# A helical minibinder for a Parascaris DUF148 protein

The starting design is a 64-residue minibinder with two helices. It lies against a largely helical surface of a DUF148 domain-containing protein from Parascaris univalens.

Target sequence: MQIMTEDLTTPNEAPTSNDEQVPHFIKNLNTESLQELEKILQDSSITKQQQEEAITEWANKQGGEIQELFKEEVKELHNVIETMNTKIDESDMDDVAKDAAHKMQAVFSDMGITVGENAQKLSTIMNSLSTEDQGQVNEFLFSMIKPIIDLTQSK

Starting binder sequence: QISRLALPLASVQVMRFALGFLERIKKRAEERGEEISEDLEELFERLKELASRILTEALEEARQ

Modelled complex:
């Protein structure tokens, strides 16, 4: 009777004690809503702008807390992309690798291409490079995602 | 071969976004003492596993 547990709710979930007041913000992230989100994330045929809009609409349905957290992540992602060229210039990549990374930044910034086109354009730029330059660009790209990877692996 | 290392890393932009969003949700739930559902935890774990696989493949390709 309860607040949500690892066991999914009974068919008629009622709050206990003073639980009739405010439900947990997590309860709206049920199986159906999470399947909707996963479907949006997996759709490579929509533009990145359309994907952001679809996730925004999804987040609005989940409630203000989820909407707020999504807006914070969007802001951080845009900031990472906006500062990327400065970080490229400050890196120790050679000029060919830096030029490729700048072209990739332009692709990351282009919200008008599809998720699939995004991957294809990035692949095309990378495939134009020598093995050594690919290694330099890959190391740089890892630095962009390393904070997230560290969180997912241990803490 | 060469393109195989570059493609997984180049695709991580979408994964970074999804993982970052879900991590914010999980962190907020921890701060409020709320338990996350098994479905949310499973989605988070699937995305973490995919990102880990991408990283592992990239590191193995670099050693080739």
């Amino acid at each position: 009777m309860q607040i949500m547990t690892e066991d999914l709710t009974t068919p008629n979930e009622a709050p206990t004690s003073n639980d009739e007041q405010v439900p947990h913000f997590i309860k709206n992230l049920n199986t159906e809503s999470l399947q909707e989100l996963e479907k949006i994330l997996q759709d490579s045929s929509i533009t990145k702008q359309q994907q952001e809009e679809a996730i925004t609409e999804w987040a609005n349905k989940q409630g203000g807390e989820i909407q707020e957290l999504f807006k914070e992540e969007v802001k951080e992602l845009h900031n990472v992309i906006e500062t990327m060229n400065t970080k490229i210039d400050e890196s120790d990549m050679d000029d060919v690798a830096k030029d490729a990374a700048h072209k990739m930044q332009a692709v990351f910034s282009d919200m008008g291409i599809t998720v699939g086109e995004n991957a294809q354009k990035l692949s095309t730029i990378m495939n134009s490079l020598s093995t050594e330059d690919q290694g330099q660009v890959n190391e740089f790209l890892f630095s962009m995602i390393k904070p997230i990877i560290d969180l997912t692996q241990s803490k | 071969q060469i393109s195989r290392l570059a493609l997984p890393l180049a695709s991580v932009q979408v994964m970074r976004f999804a993982l970052g969003f879900l991590e914010r949700i999980k962190k907020r739930a921890e701060e409020r003492g709320e338990e996350i559902s098994e479905d949310l935890e499973e989605l988070f774990e699937r995305l973490k596993e995919l990102a880990s696989r991408i990283l592992t493949e990239a590191l193995e390709e670099a050693r080739q």

Helix 1 makes most of the contacts. Binder Phe17, Phe21 and Ile25 meet a hydrophobic patch that includes target Trp58, Ile66, Leu69 and Phe70. Binder Arg16, Arg24, Arg28 and Arg32 pair with glutamates among target Glu65, Glu72, Glu73 and Glu76. Helix 2 adds contacts with target Leu34, Glu38 and Thr152.

All structures and binding outcomes here are computed, and none has been measured. Each design edits the working design, the best binder so far, and replaces it only by coming out ahead.

## Polar positions on both helices

Arg28→Asn is predicted to diminish binding. The binder's arginine lies against target Phe25, Glu65 and Leu69 and forms a salt bridge with Glu65. With asparagine, the complex cannot be placed reliably. A short, neutral side chain probably supplies neither the reach nor the charge this site uses.

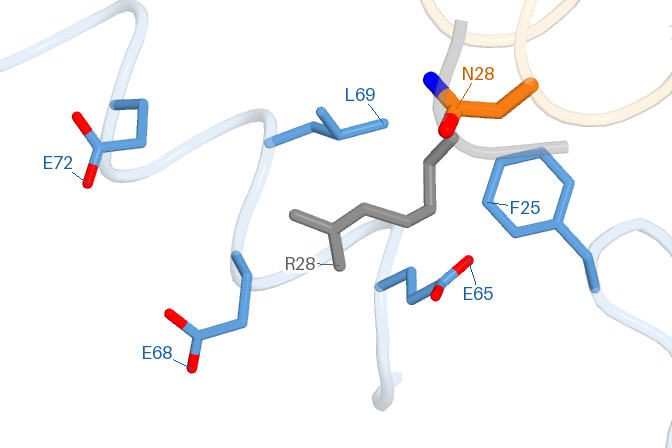
Arg28→Asn near target Phe25, Glu65 and Leu69, with the old side chain gray, the new one orange and target residues blue. Here and below, any dashes link polar atoms that lie close in one sampled model; the text goes by what most predictions agree on, which may be fewer bonds.

Glu38→Arg is predicted to be tolerated, with no clear gain or loss. Neither side chain at this binder position keeps in contact with the target, which may explain why reversing the charge matters so little. The working design is unchanged.

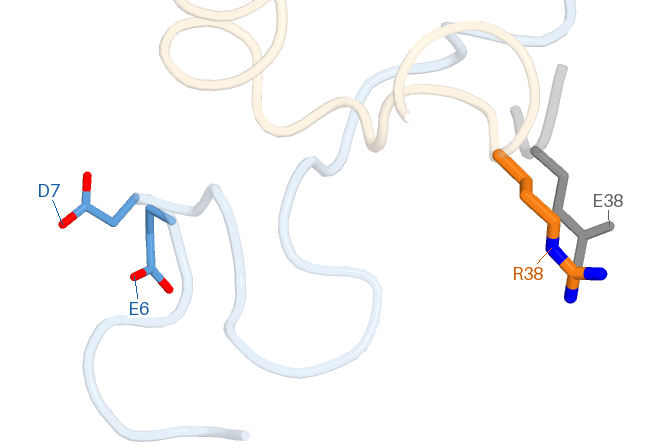
Glu38→Arg, with target Glu6 and Asp7.

Ser52→Arg comes out ahead in the prediction and enters the working design. Neither serine nor arginine engages the target consistently here. The binder settles differently, and its Leu19 and Ile25 lose their hold on target Thr152 and Leu69, respectively. These contacts do not explain the gain.

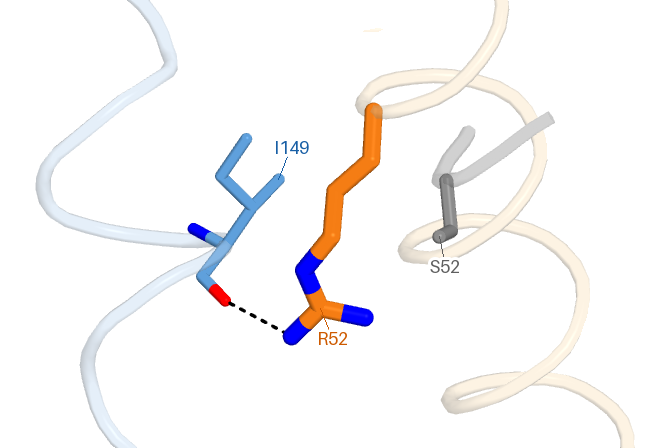
Ser52→Arg, with target Ile149.

Glu23→Arg comes out behind in the prediction. The arginine keeps the glutamate's contact with target Leu151 and also reaches Ile148, while binder Gln13 trades contact with target Leu77 for a hydrogen bond to Asn118. The cause is unclear, but touching more of the target is no guarantee of improvement.

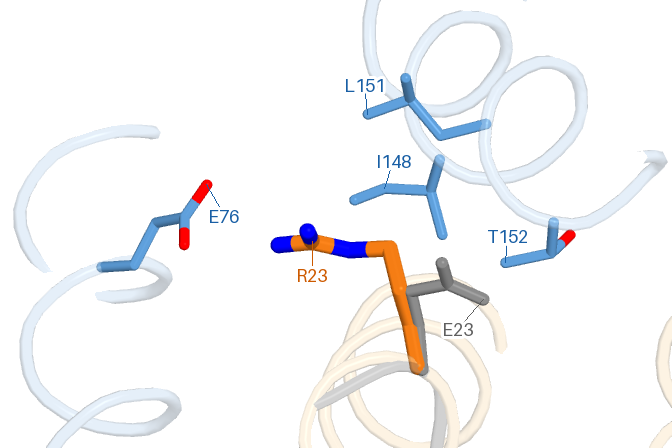
Edit Glu23→Arg beside target Glu76, Ile148, Leu151 and Thr152.

## The hydrophobic patch and its flanks

Phe17→Pro/Ala18→Gly is predicted to boost binding, and both edits are carried forward. The phenylalanine spans target Ile55, Phe70, Glu73, Val74 and Leu77, whereas proline keeps only Phe70 and Leu77. Glycine grazes target Leu41, where alanine had no lasting contact. Proline and glycine usually destabilize helices, but here the binder repositions, so less bulk may let it sit more comfortably. Neither edit can be credited separately.

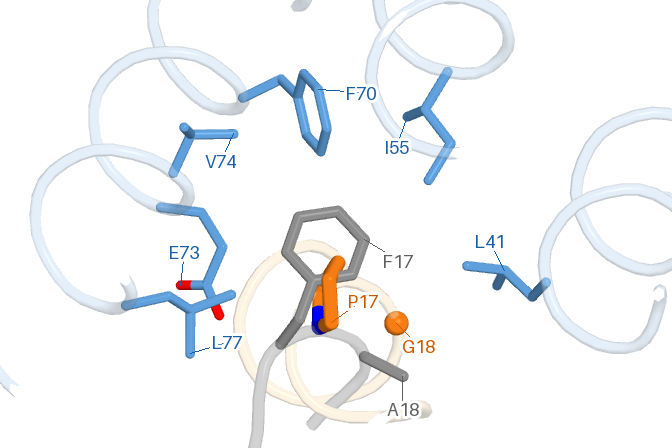
Phe17→Pro/Ala18→Gly among target Leu41, Ile55, Phe70 and Leu77.

Glu23→Phe/Lys48→Ile is predicted to be damaging. The new ring touches target Thr152 as well as Leu151. Isoleucine, however, gives up the binder lysine's contact with target Thr152 and its hydrogen bond to the Ser154 backbone, and the binder moves. Losing that bond is a plausible cost, though either edit could be responsible.

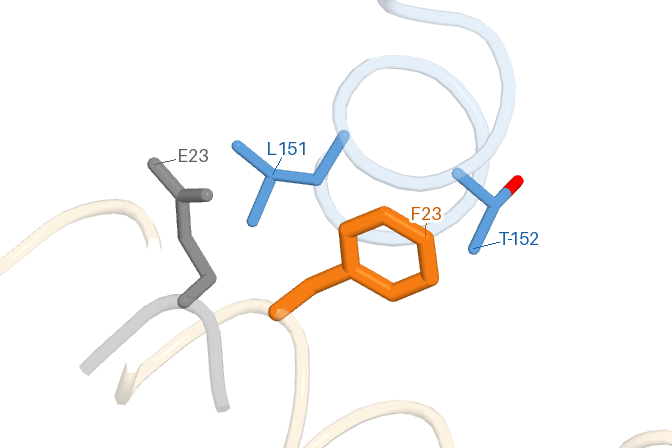
Glu23→Phe, with target Leu151 and Thr152.

With Leu19→Phe, predicted binding falls sharply. The leucine only brushes target Thr152, and the phenylalanine finds no stable partner. Binder Met15 meanwhile gains contacts with target Leu77, Met84 and Ile145. The ring may disturb the surrounding packing, but the contacts give no clear reason for so large a loss.

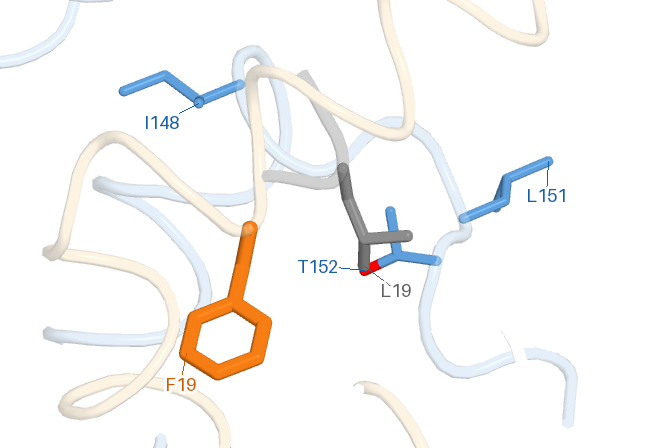
Leu19→Phe near target Ile148, Leu151 and Thr152.

Ala10→Leu/Arg24→Asn comes out far behind in the prediction, and its placement on the target is uncertain. Binder Ala10 has no persistent contact beforehand, while Arg24 rests against target Leu69 and forms salt bridges with Glu72, Glu73 and Glu76. Removing the charge from this acidic cluster is the likelier cause, although the bulkier leucine may contribute.

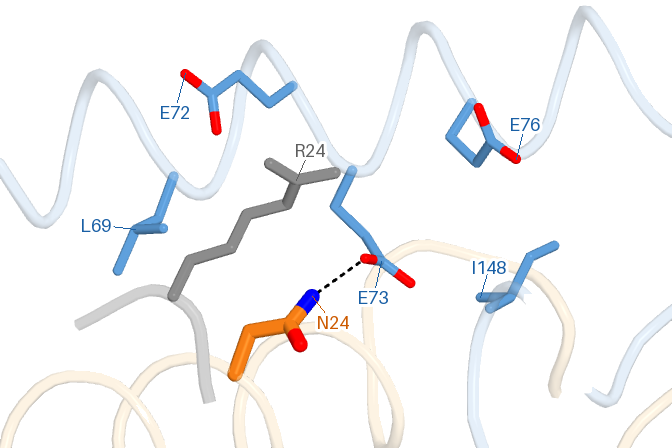
Arg24→Asn opposite target Leu69, Glu72, Glu73 and Glu76.

Phe21→Leu/Phe44→Tyr is predicted to be advantageous, and the pair joins the working design. Leucine retains the ring's contacts with target Trp58, Leu69 and Phe70 but releases Ile55 and Ile66. Tyrosine lightly touches target Leu151, where phenylalanine had no regular partner. Binder Arg16 also regains salt bridges with target Glu73 and Glu76. A smaller hydrophobe may fit the patch better, but the tyrosine could share the credit.

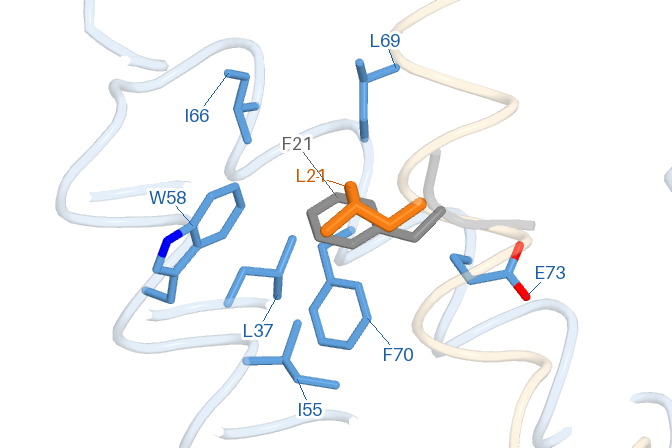
Phe21→Leu among target Ile55, Trp58, Ile66, Leu69 and Phe70.

## Salt bridges and the contacts of helix 2

Arg28→Gln/Leu43→Phe is predicted to be strongly damaging. Glutamine still meets target Phe25 and Leu69 but lacks the salt bridge to Glu65. Phenylalanine adds target Leu37 to the leucine's partners, Leu34 and Glu38. The binder shifts, and the start of helix 1 loses contact with target Ala119, Met126 and Leu141. Together with the asparagine result, this suggests that binder position 28 needs its charge, though the added ring may also hurt.

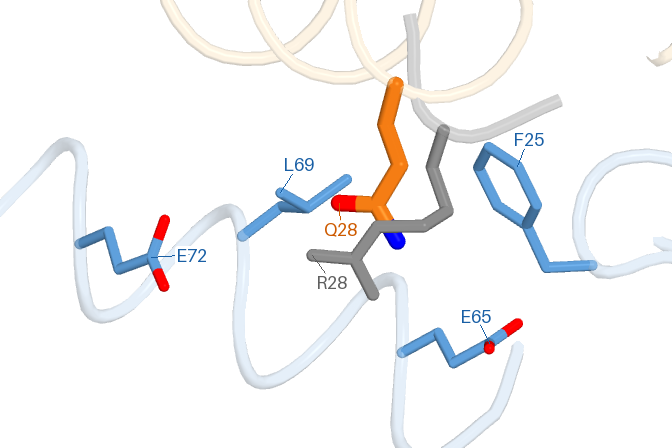
Arg28→Gln beside target Phe25, Glu65, Leu69 and Glu72.

The prediction puts Lys48→Glu/Leu59→Ile behind the working design. Glutamate, like isoleucine earlier at binder position 48, loses target Thr152 and the hydrogen bond to the Ser154 backbone. Unlike lysine, neither side chain can donate such a bond. At binder position 59, contact with target Phe142 gives way to glancing contacts with Ser123 and Asn127, and the binder changes position. Either loss could matter.

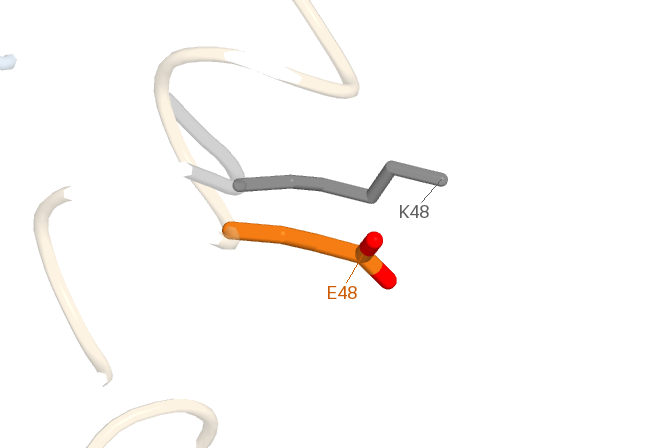
Lys48→Glu, with the old binder overlaid on the new pose and no target residue near enough to draw.

Arg16→Tyr/Arg46→Tyr is predicted to diminish binding greatly. Binder Tyr16 keeps target Leu77 and Ile148 and hydrogen-bonds to Glu73, but the salt bridges to Glu73 and Glu76 disappear. At binder position 46, the salt bridge to target Glu38 is lost and nothing replaces it. Neutral rings appear to be poor substitutes for these charges, although the cost cannot be divided between the edits.

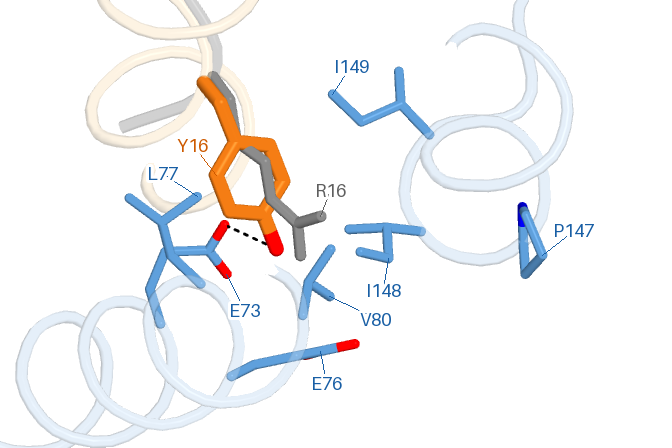
Arg16→Tyr near target Glu73, Glu76, Leu77 and Ile148.

## The inner face of helix 1

Val14→His is predicted to boost binding and is adopted into the working design. Histidine keeps the valine's contact with target Val115 and adds a hydrogen bond to the backbone of target Leu41, while its own backbone bonds to target Gln51. Binder Gln13 also gains a hydrogen bond to target Lys48. The site seems to suit a side chain that both fills space and satisfies polar groups.

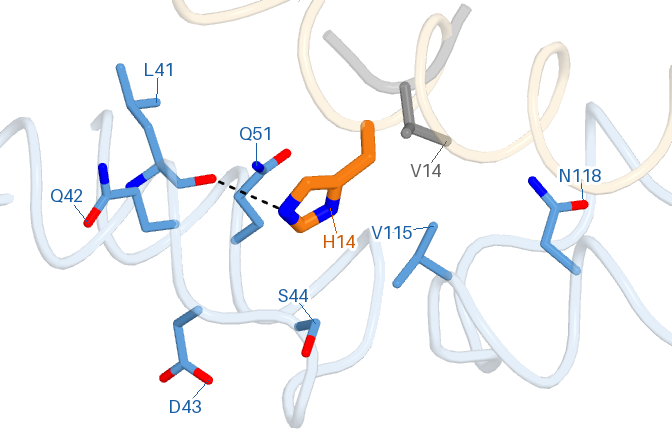
Val14→His among target Leu41, Gln51, Val115 and Asn118.

Arg16→Met comes out far behind in the prediction. Methionine keeps target Leu77 and Ile148 and adds Ile145, while binder Leu5, Ala6 and Ala10 lose target Asn138, Leu122 and Asn118, respectively. The arginine forms no persistent salt bridge in the current working design, but its charge may still complement nearby target Glu73 and Glu76. That would also fit the tyrosine result.

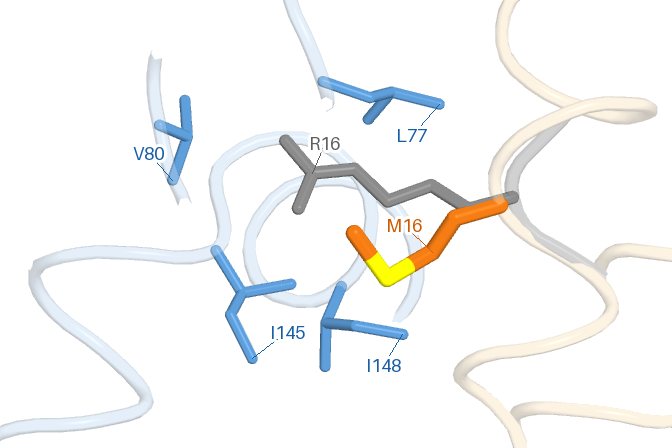
Arg16→Met beside target Leu77, Val80, Ile145 and Ile148.

Arg16→Met/Leu19→Phe is predicted to be damaging. Methionine again adds target Ile145, and phenylalanine rests against target Leu151, which the leucine only skims. The binder reseats, with its Leu7 reaching target Met126 and its Leu5 leaving Asn138 and Phe142. The loss is milder than either edit caused alone, although Leu19→Phe was tested in an earlier working design. The new placement may offset part of the cost.

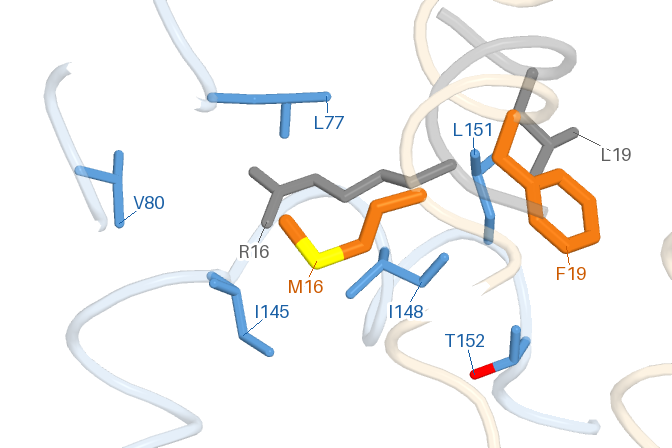
Arg16→Met/Leu19→Phe near target Leu77, Ile145, Ile148 and Leu151.

For Ser3→Thr/Leu21→Phe, the prediction is a large loss of binding. Threonine drops the serine's contact with target Ser123. The restored phenylalanine reaches target Ile55 and Ile66 again, but binder Leu5 loses target Asn138 and Phe142. This agrees with a preference for leucine at binder position 21, although that position is never edited alone.

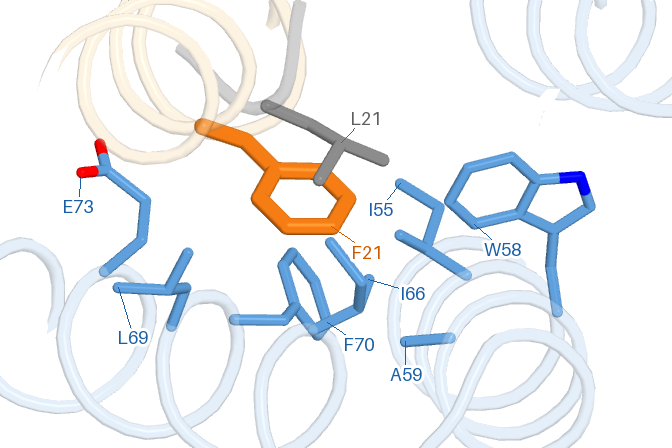
Leu21→Phe among target Ile55, Trp58, Ile66, Leu69 and Phe70.

## The complete interface

The best design overall is the one that introduced Val14→His, and it also carries Phe17→Pro/Ala18→Gly, Phe21→Leu/Phe44→Tyr and Ser52→Arg. It comes out far ahead of the starting design in the prediction, with a confidently modelled interface.

Final binder sequence: QISRLALPLASVQHMRPGLGLLERIKKRAEERGEEISEDLEELYERLKELARRILTEALEEARQ

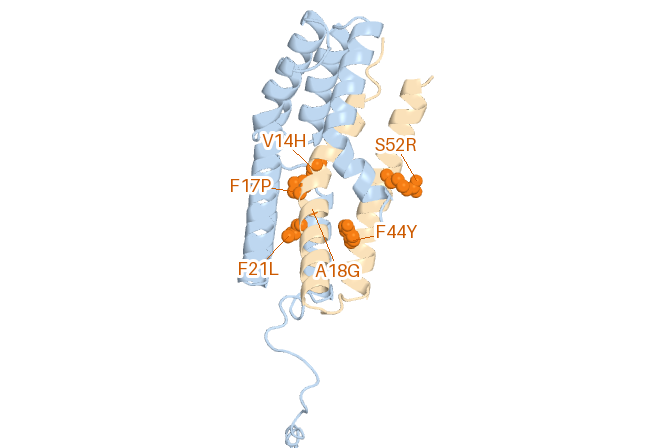
The final complex, with the target pale blue, the binder pale orange and side chains that differ from the start as orange spheres.

## What this target asks of a binder

The predictions favor long, positively charged side chains along the target's acidic edge: binder Arg24 facing target Glu72, Glu73 and Glu76, Arg28 facing Glu65, and Arg16 lying over Leu77 and Ile148 near the same glutamates. The evidence is most direct at binder positions 16 and 28, where single edits diminish predicted binding.

Against target Trp58, Leu69, Phe70 and Leu77, they favor modest nonpolar residues such as binder Pro17 and Leu21, with Gly18 alongside, although these gains all come from paired edits. At binder position 14 they favor histidine, which offers both packing and hydrogen bonding. On helix 2 they favor Arg52 and, less certainly, Lys48 as a donor to the backbone of target Ser154 and Arg46 opposite target Glu38.

The predictions argue against neutralizing the interface arginines, placing phenylalanine at binder position 19, or replacing binder Glu23 with arginine. Above all, they discourage adding bulk merely to gain contacts, since larger side chains repeatedly touch more of this target in designs with weaker predicted binding.